Engineer: The target is gluconokinase from Actinomycetes: MRADSIRQSAPRIVVMGVSGCGKSTIGEALGQLLGLPFADADDFHSAANIAKMTGGTSLTDVNRWPWLDAVGQWLGEHDSGAVVACSALRSTYRDRIRTHCPDAYFVHLAGPIVLAVRRVGARRDHYMPSTLVGSQYDTLEALHDEESGTTISFDQPRDAVLEELLVVLNGGARP

The starting minibinder is: MITYEEFMDLLYDEAIEHHKKYPKPTEEHFKELREMVAKRIKKVYDKGLKEVAKRAYEGMKAFIDILYNYYIKN

Predicted complex (target, then binder):
């Protein structure tokens, strides 16, 4: 395992993507493997945002900015590295995180909508896919070439996603 | 005897396989998908698993409608 070398670089990683892509699962596993703290960005929402979401109201960008600030601040204060799972679907949201953590490295878990919709529906206690996944795909902006990060397919087993991610984080060498 | 969960997994697998054949699906491809799913559900209904079939119909309709709206109605 190349975890010690990666940990020594003190990486500050955002695992991003749509609902159903596995960002929390992958992010948590990555944090454990690297010995780094992990947070889920959904835990950073204000009481006001939580009230809107529990009342069935979608968040606007005005609601998102303080949330993205909190995510970026949390990530940036971890001098020895950290991992956060955050949808971060638009480049302007990623820019907002970078105002607090300029060296944030984005891992986009990308894949077809049909798999994301199945995963959201199949992994909860109801059998209907989330209607919000479609709008997330409409919102999603892939990483631009100038953005620090990598795109990894979630259309593969989660262990394979993790293995590929570790290779990329260790400078792209394959074992 | 197939459970609801097992039947939904089979329907999802077939829908995903159909979708991979048509990465830019048209109205006709969604019509084919709905017909394929309806056929499978009818077979389960006719064998007496009516509650499983009814639940699967609602679940697959919601699933297909999300994909249809994304690709066709955008």
């Amino acid at each position: 395992m190349r975890a010690d070398s990666i940990r020594q670089s003190a990486p500050r990683i955002v695992v991003m993507g749509v609902s159903g892509c596995g960002k929390s699962t992958i992010g948590e596993a990555l944090g454990q493997l690297l010995g780094l703290p992990f947070a889920d960005a959904d835990d950073f929402h204000s009481a006001a945002n939580i009230a809107k979401m529990t009342g069935g109201t979608s968040l606007t960008d005005v609601n998102r900015w303080p949330w993205l600030d909190a995510v970026g601040q949390w990530l940036g204060e971890h001098d020895s590295g950290a991992v956060v799972a955050c949808s971060a679907l638009r480049s302007t949201y990623r820019d907002r995180i970078r105002t607090h953590c300029p060296d944030a490295y984005f891992v986009h878990l990308a894949g077809p909508i049909v798999l994301a919709v199945r995963r959201v529906g199949a992994r909860r206690d109801h059998y209907m896919p989330s209607t919000l996944v479609g709008s997330q795909y409409d919102t999603l902006e892939a990483l631009h070439d100038e953005e620090s990060g990598t795109t990894i397919s979630f259309d593969q087993p989660r262990d394979a996603v993790l293995e590929e991610l570790l290779v990329v984080l260790n400078g792209g060498a394959r074992p | 005897m197939i459970t609801y969960e097992e039947f939904m997994d089979l329907l999802y697998d077939e829908a995903i396989e159909h979708h991979k054949k048509y990465p830019k699906p048209t109205e006709e491809h969604f019509k084919e998908l709905r017909e394929m799913v309806a056929k499978r559900i009818k077979k389960v209904y006719d064998k007496g698993l009516k509650e499983v079939a009814k639940r699967a119909y609602e679940g697959m309709k919601a699933f297909i409608d999300i994909l249809y709206n994304y690709y066709i109605k955008n």

Analyst: All structures and effects on binding here come from computed models of the complex, not from measurements.

Engineer: What does p.Ile16Trp do in the binder's first helix?

Analyst: It underperforms in silico. Isoleucine rests against target Val114 and Arg118, whereas tryptophan meets Pro112, Val114 and Leu115 as the binder shifts. The ring may be too bulky for the original fit.

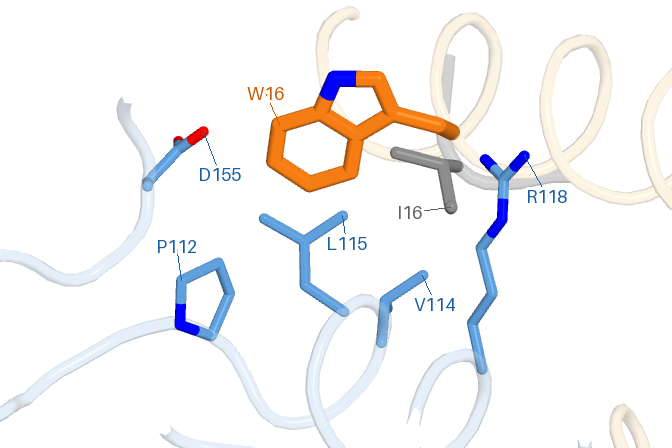
The p.Ile16Trp swap, old side chain gray and new orange, with target Pro112, Val114, Leu115 and Arg118 in blue. Only one of the repeated predictions is pictured each time, with dashes for its possible hydrogen bonds; the description keeps to bonds found in a majority of the models.

Engineer: And p.Tyr70Ile, in the third helix?

Analyst: Predicted binding is far weaker. Tyrosine lies against target Ile113, Tyr137 and Asp138, and with isoleucine the binder cannot be placed reliably. A short, branched side chain probably cannot cover that patch.

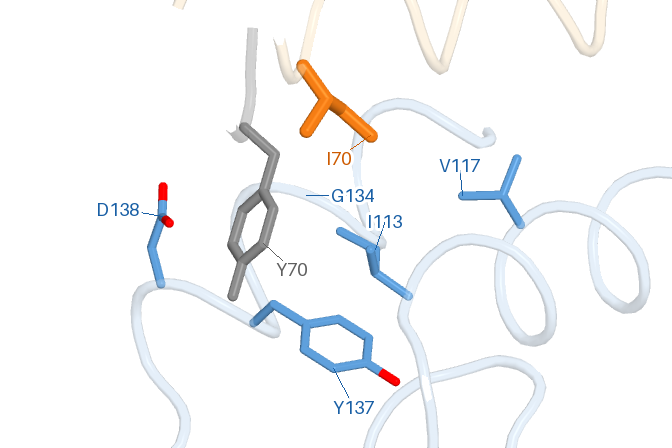
The p.Tyr70Ile swap near target Ile113, Tyr137 and Asp138.

Engineer: How about p.Arg55Tyr in the same helix?

Analyst: This mutant underperforms the starting design in silico. Neither residue touches the target consistently in this comparison, so the contacts leave the loss unexplained.

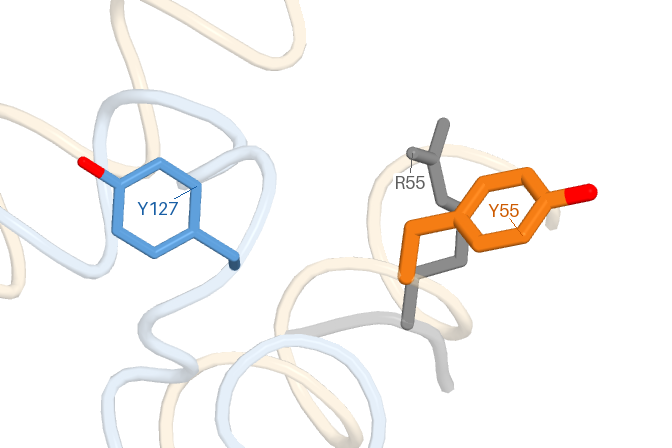
The p.Arg55Tyr swap with target Tyr127.

Engineer: What happens with p.Ile66Glu, also in the third helix?

Analyst: It is predicted to bind more tightly and becomes the current lead. Isoleucine touches target Val117, Ser130 and Thr131. Glutamate keeps Val117 and hydrogen-bonds to the target backbone at Val133 and Gly134, plausibly because a carboxylate suits backbone amides. Binder Leu67 also gains contact with target Val117, and binder Tyr70 with target Gly134.

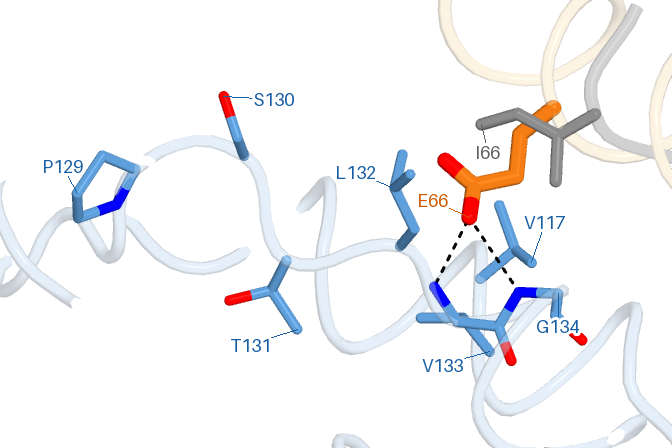
The p.Ile66Glu swap among target Val117, Ser130, Thr131, Val133 and Gly134.

Engineer: With Glu66 carried forward, what does p.Ile16Pro do?

Analyst: It underperforms badly in silico. In the current lead, isoleucine contacts target Val114, Leu115 and Arg118, while the mutant has no dependable binding arrangement. Proline lacks a backbone amide hydrogen and probably distorts the first helix.

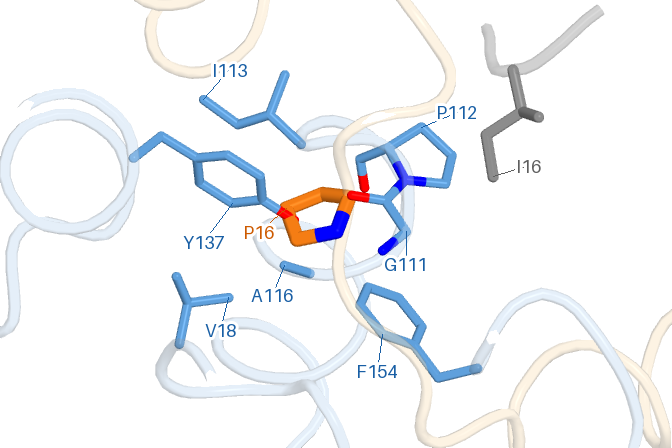
The p.Ile16Pro mutant laid onto the earlier pose, with target Pro112, Ile113 and Ala116 among the residues drawn.

Engineer: And p.Glu66Val?

Analyst: Predicted binding is essentially unchanged, and Glu66 stays. Valine touches target Val117 and Thr131, without the backbone hydrogen bonds or the contacts that binder Leu67 and Tyr70 gain alongside glutamate. Those interactions alone therefore seem not to explain glutamate's advantage over isoleucine.

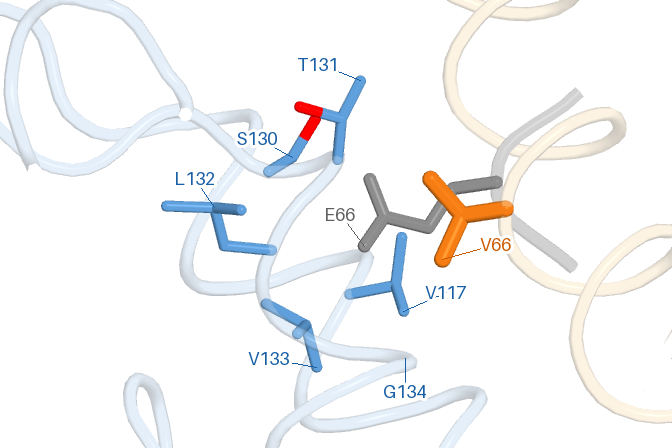
The p.Glu66Val swap near target Val117, Thr131, Val133 and Gly134.

Engineer: What about p.Glu5Lys, early in the first helix?

Analyst: It outperforms the current lead in silico by a wide margin and replaces it. Glutamate has no lasting target contact, whereas lysine lies against target Arg124. Binder Tyr12 gains target Ala122 and Tyr127, and binder Lys20 forms a salt bridge with target Asp155, although binder Glu66 loses its bonds to the target backbone. Lysine and arginine are both positive, so the benefit may come from this broader adjustment more than from their direct contact.

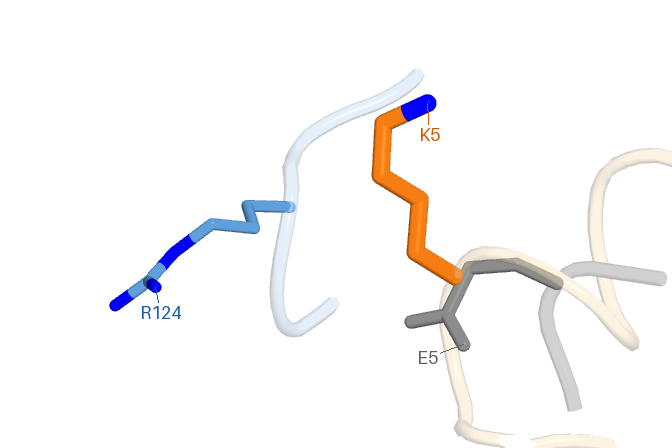
The p.Glu5Lys swap beside target Arg124.

Engineer: Keeping Lys5 and Glu66, how does p.Glu28Lys fare in the second helix?

Analyst: The mutant is predicted to bind more weakly. Neither side chain engages the target steadily, so the contacts offer no reason for the cost of this charge reversal.

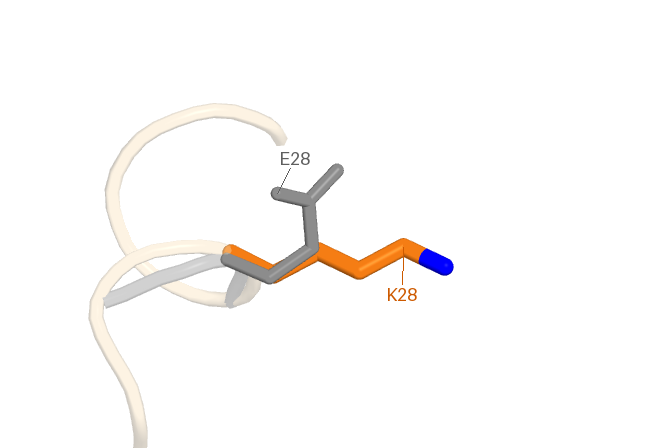
The p.Glu28Lys swap, with no target residue close enough to draw.

Engineer: And p.Asp13Glu, in the first helix?

Analyst: It roughly matches the current lead in silico, and Asp13 stays. Both acids form a salt bridge with target Arg118, suggesting that the pairing tolerates an extra methylene group.

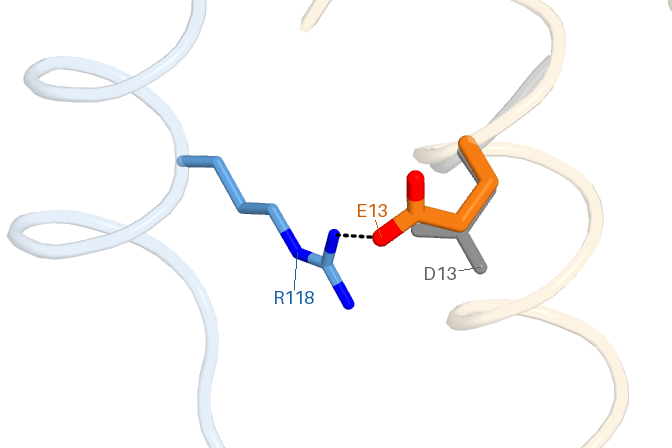
The p.Asp13Glu swap beside target Arg118.

Engineer: What does p.Tyr70Phe do?

Analyst: It weakens predicted binding. Both rings contact target Ile113, Gly134 and Tyr137, and binder Glu66 adds a contact with target Pro129. Tyrosine's hydroxyl appears to matter, though the contacts do not show why.

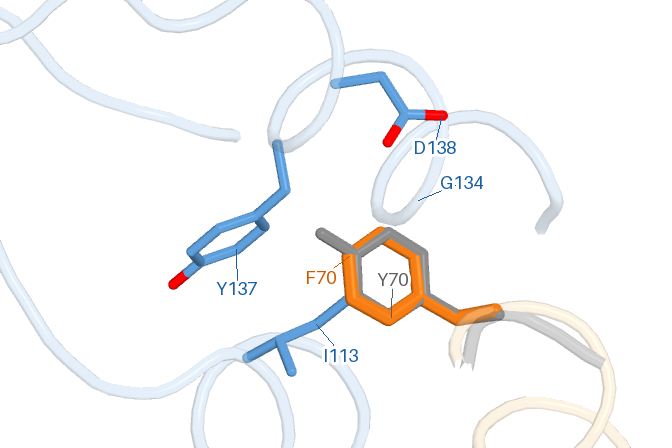
The p.Tyr70Phe swap near target Ile113, Gly134 and Tyr137.

Engineer: How about p.Leu67Gln, one helical turn away?

Analyst: This mutant is predicted to bind far more weakly. Leucine sits against target Val114 and Val117, and with glutamine no trustworthy placement emerges. A polar amide is probably a poor partner for two hydrophobic valines.

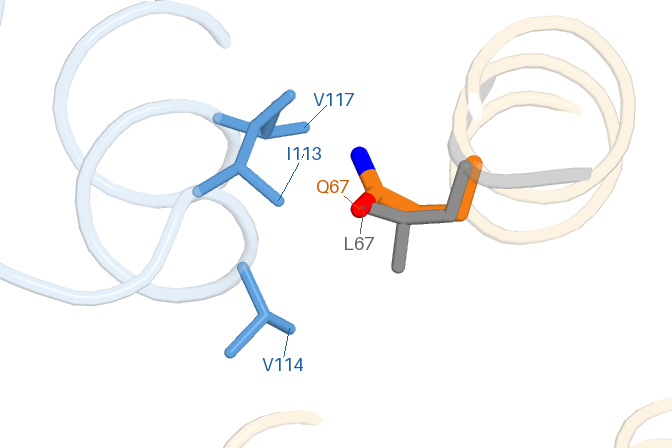
The p.Leu67Gln mutant laid onto the earlier pose, with target Ile113, Val114 and Val117.

Engineer: Back in the first helix, what about p.Ile16Gln?

Analyst: It underperforms in silico. Glutamine keeps isoleucine's contact with target Val114 and adds a hydrogen bond to target Arg118, but binder Lys20 loses its salt bridge to target Asp155. Together with tryptophan and proline, this suggests a preference for a medium-sized hydrophobic residue that fits a helix.

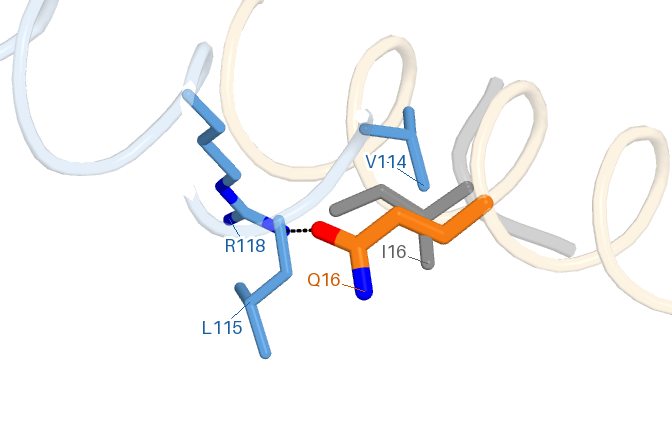
The p.Ile16Gln swap near target Val114, Leu115 and Arg118.

Engineer: And p.Lys20Tyr, farther along that helix?

Analyst: Much weaker binding is predicted. Lysine's salt bridge to target Asp155 gives way to a hydrogen bond with target Arg119 and contacts with Asp155, Gln156 and Pro157, and the binder sits differently. The charge pair may help hold an orientation that the new contacts cannot make up for.

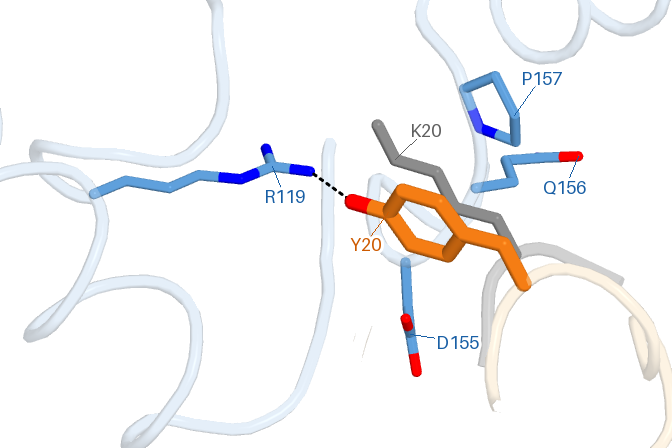
The p.Lys20Tyr swap, old binder laid onto the new pose, with target Arg119, Asp155, Gln156 and Pro157.

Engineer: What happens with p.Ala62Leu in the third helix?

Analyst: It underperforms heavily in silico. Alanine nestles against target Tyr127, while leucine finds no consistent partner. Binder Tyr12 loses target Ala122 and Tyr127, and binder Lys20 loses target Asp155, although binder Glu66 gains hydrogen bonds to the target backbone at Thr131 and Gly134. Leucine is probably too large to let Tyr127 sit close.

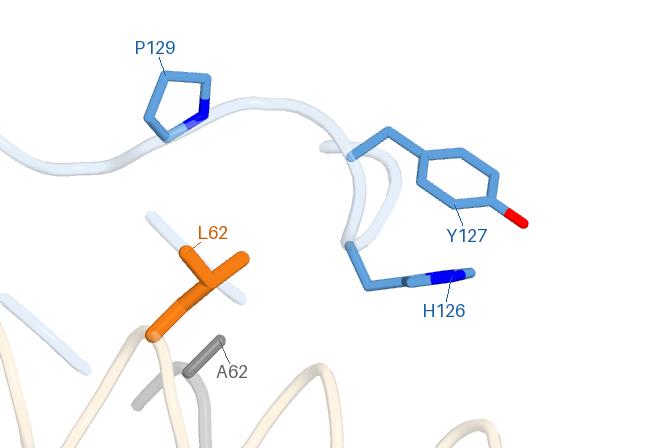
The p.Ala62Leu swap near target His126, Tyr127 and Pro129.

Engineer: How does p.Tyr70Asn fare?

Analyst: The mutant is expected to bind far more weakly. Of tyrosine's target partners Ile113, Gly134 and Tyr137, asparagine keeps only Ile113, while binder Glu66 picks up target Pro129. Since isoleucine also costs much and phenylalanine less, the aromatic ring seems important.

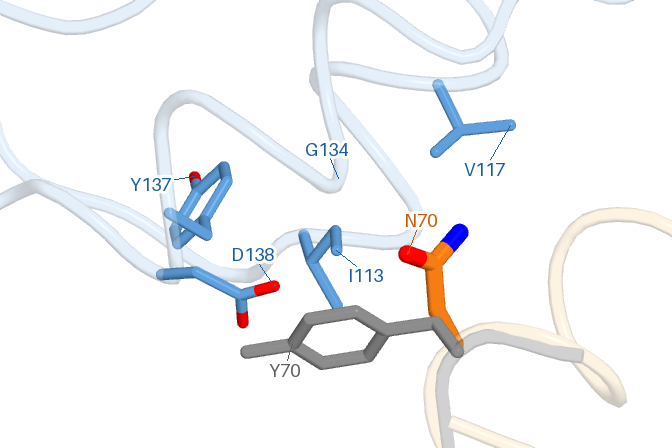
The p.Tyr70Asn swap with target Ile113, Gly134 and Tyr137.

Engineer: And p.Leu67Tyr?

Analyst: It is about level with the current lead in silico, so Leu67 stays. Tyrosine keeps target Val114 and trades Val117 for Ile113, while binder Tyr70 loses target Gly134. Unlike glutamine, the ring presumably supplies enough nonpolar surface to stand in for leucine.

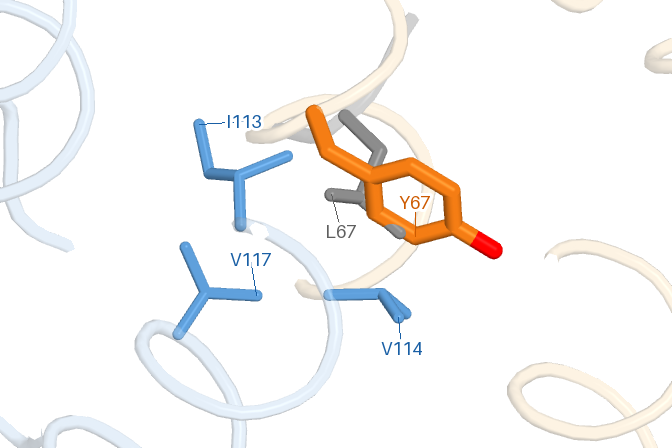
The p.Leu67Tyr swap beside target Ile113, Val114 and Val117.

Engineer: Which design comes out best overall?

Analyst: The one carrying p.Glu5Lys and p.Ile66Glu, which is predicted to bind far more tightly than the start: MITYKEFMDLLYDEAIEHHKKYPKPTEEHFKELREMVAKRIKKVYDKGLKEVAKRAYEGMKAFIDELYNYYIKN

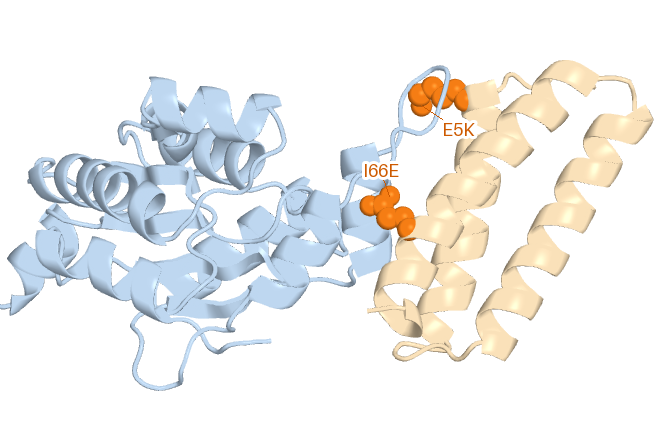
The final complex, target pale blue and binder pale orange, with the changed side chains Lys5 and Glu66 as orange spheres.

Engineer: What does this target want from a binder?

Analyst: The predictions favor a largely hydrophobic face, built from the first and third helices, over target Ile113, Val114 and Val117. On the binder, that means isoleucine at 16, leucine or tyrosine at 67 and tyrosine at 70, alongside the untested His19, Phe63 and Tyr71. Target Tyr127 meets binder Tyr12, Phe63 and Ala62, where a small side chain appears necessary.

Around this core, they favor complementary charges: binder Asp9 and either acid at 13 for target Arg118, and binder Lys20 for target Asp155. In the final model, binder Arg55 also pairs with target Asp125, and binder Tyr4 and Lys5 meet the target loop around Arg124, with lysine strongly preferred to glutamate at 5. Binder Glu66 ends up hydrogen-bonded to target Tyr127, though valine does about as well before Lys5 is added.

The predictions argue against proline or great bulk at 16, polar amides at 16, 67 or 70, enlarging Ala62, and giving up the ring at 70 or the charge at 20. Extra contacts are no guarantee of improvement when existing ones are lost.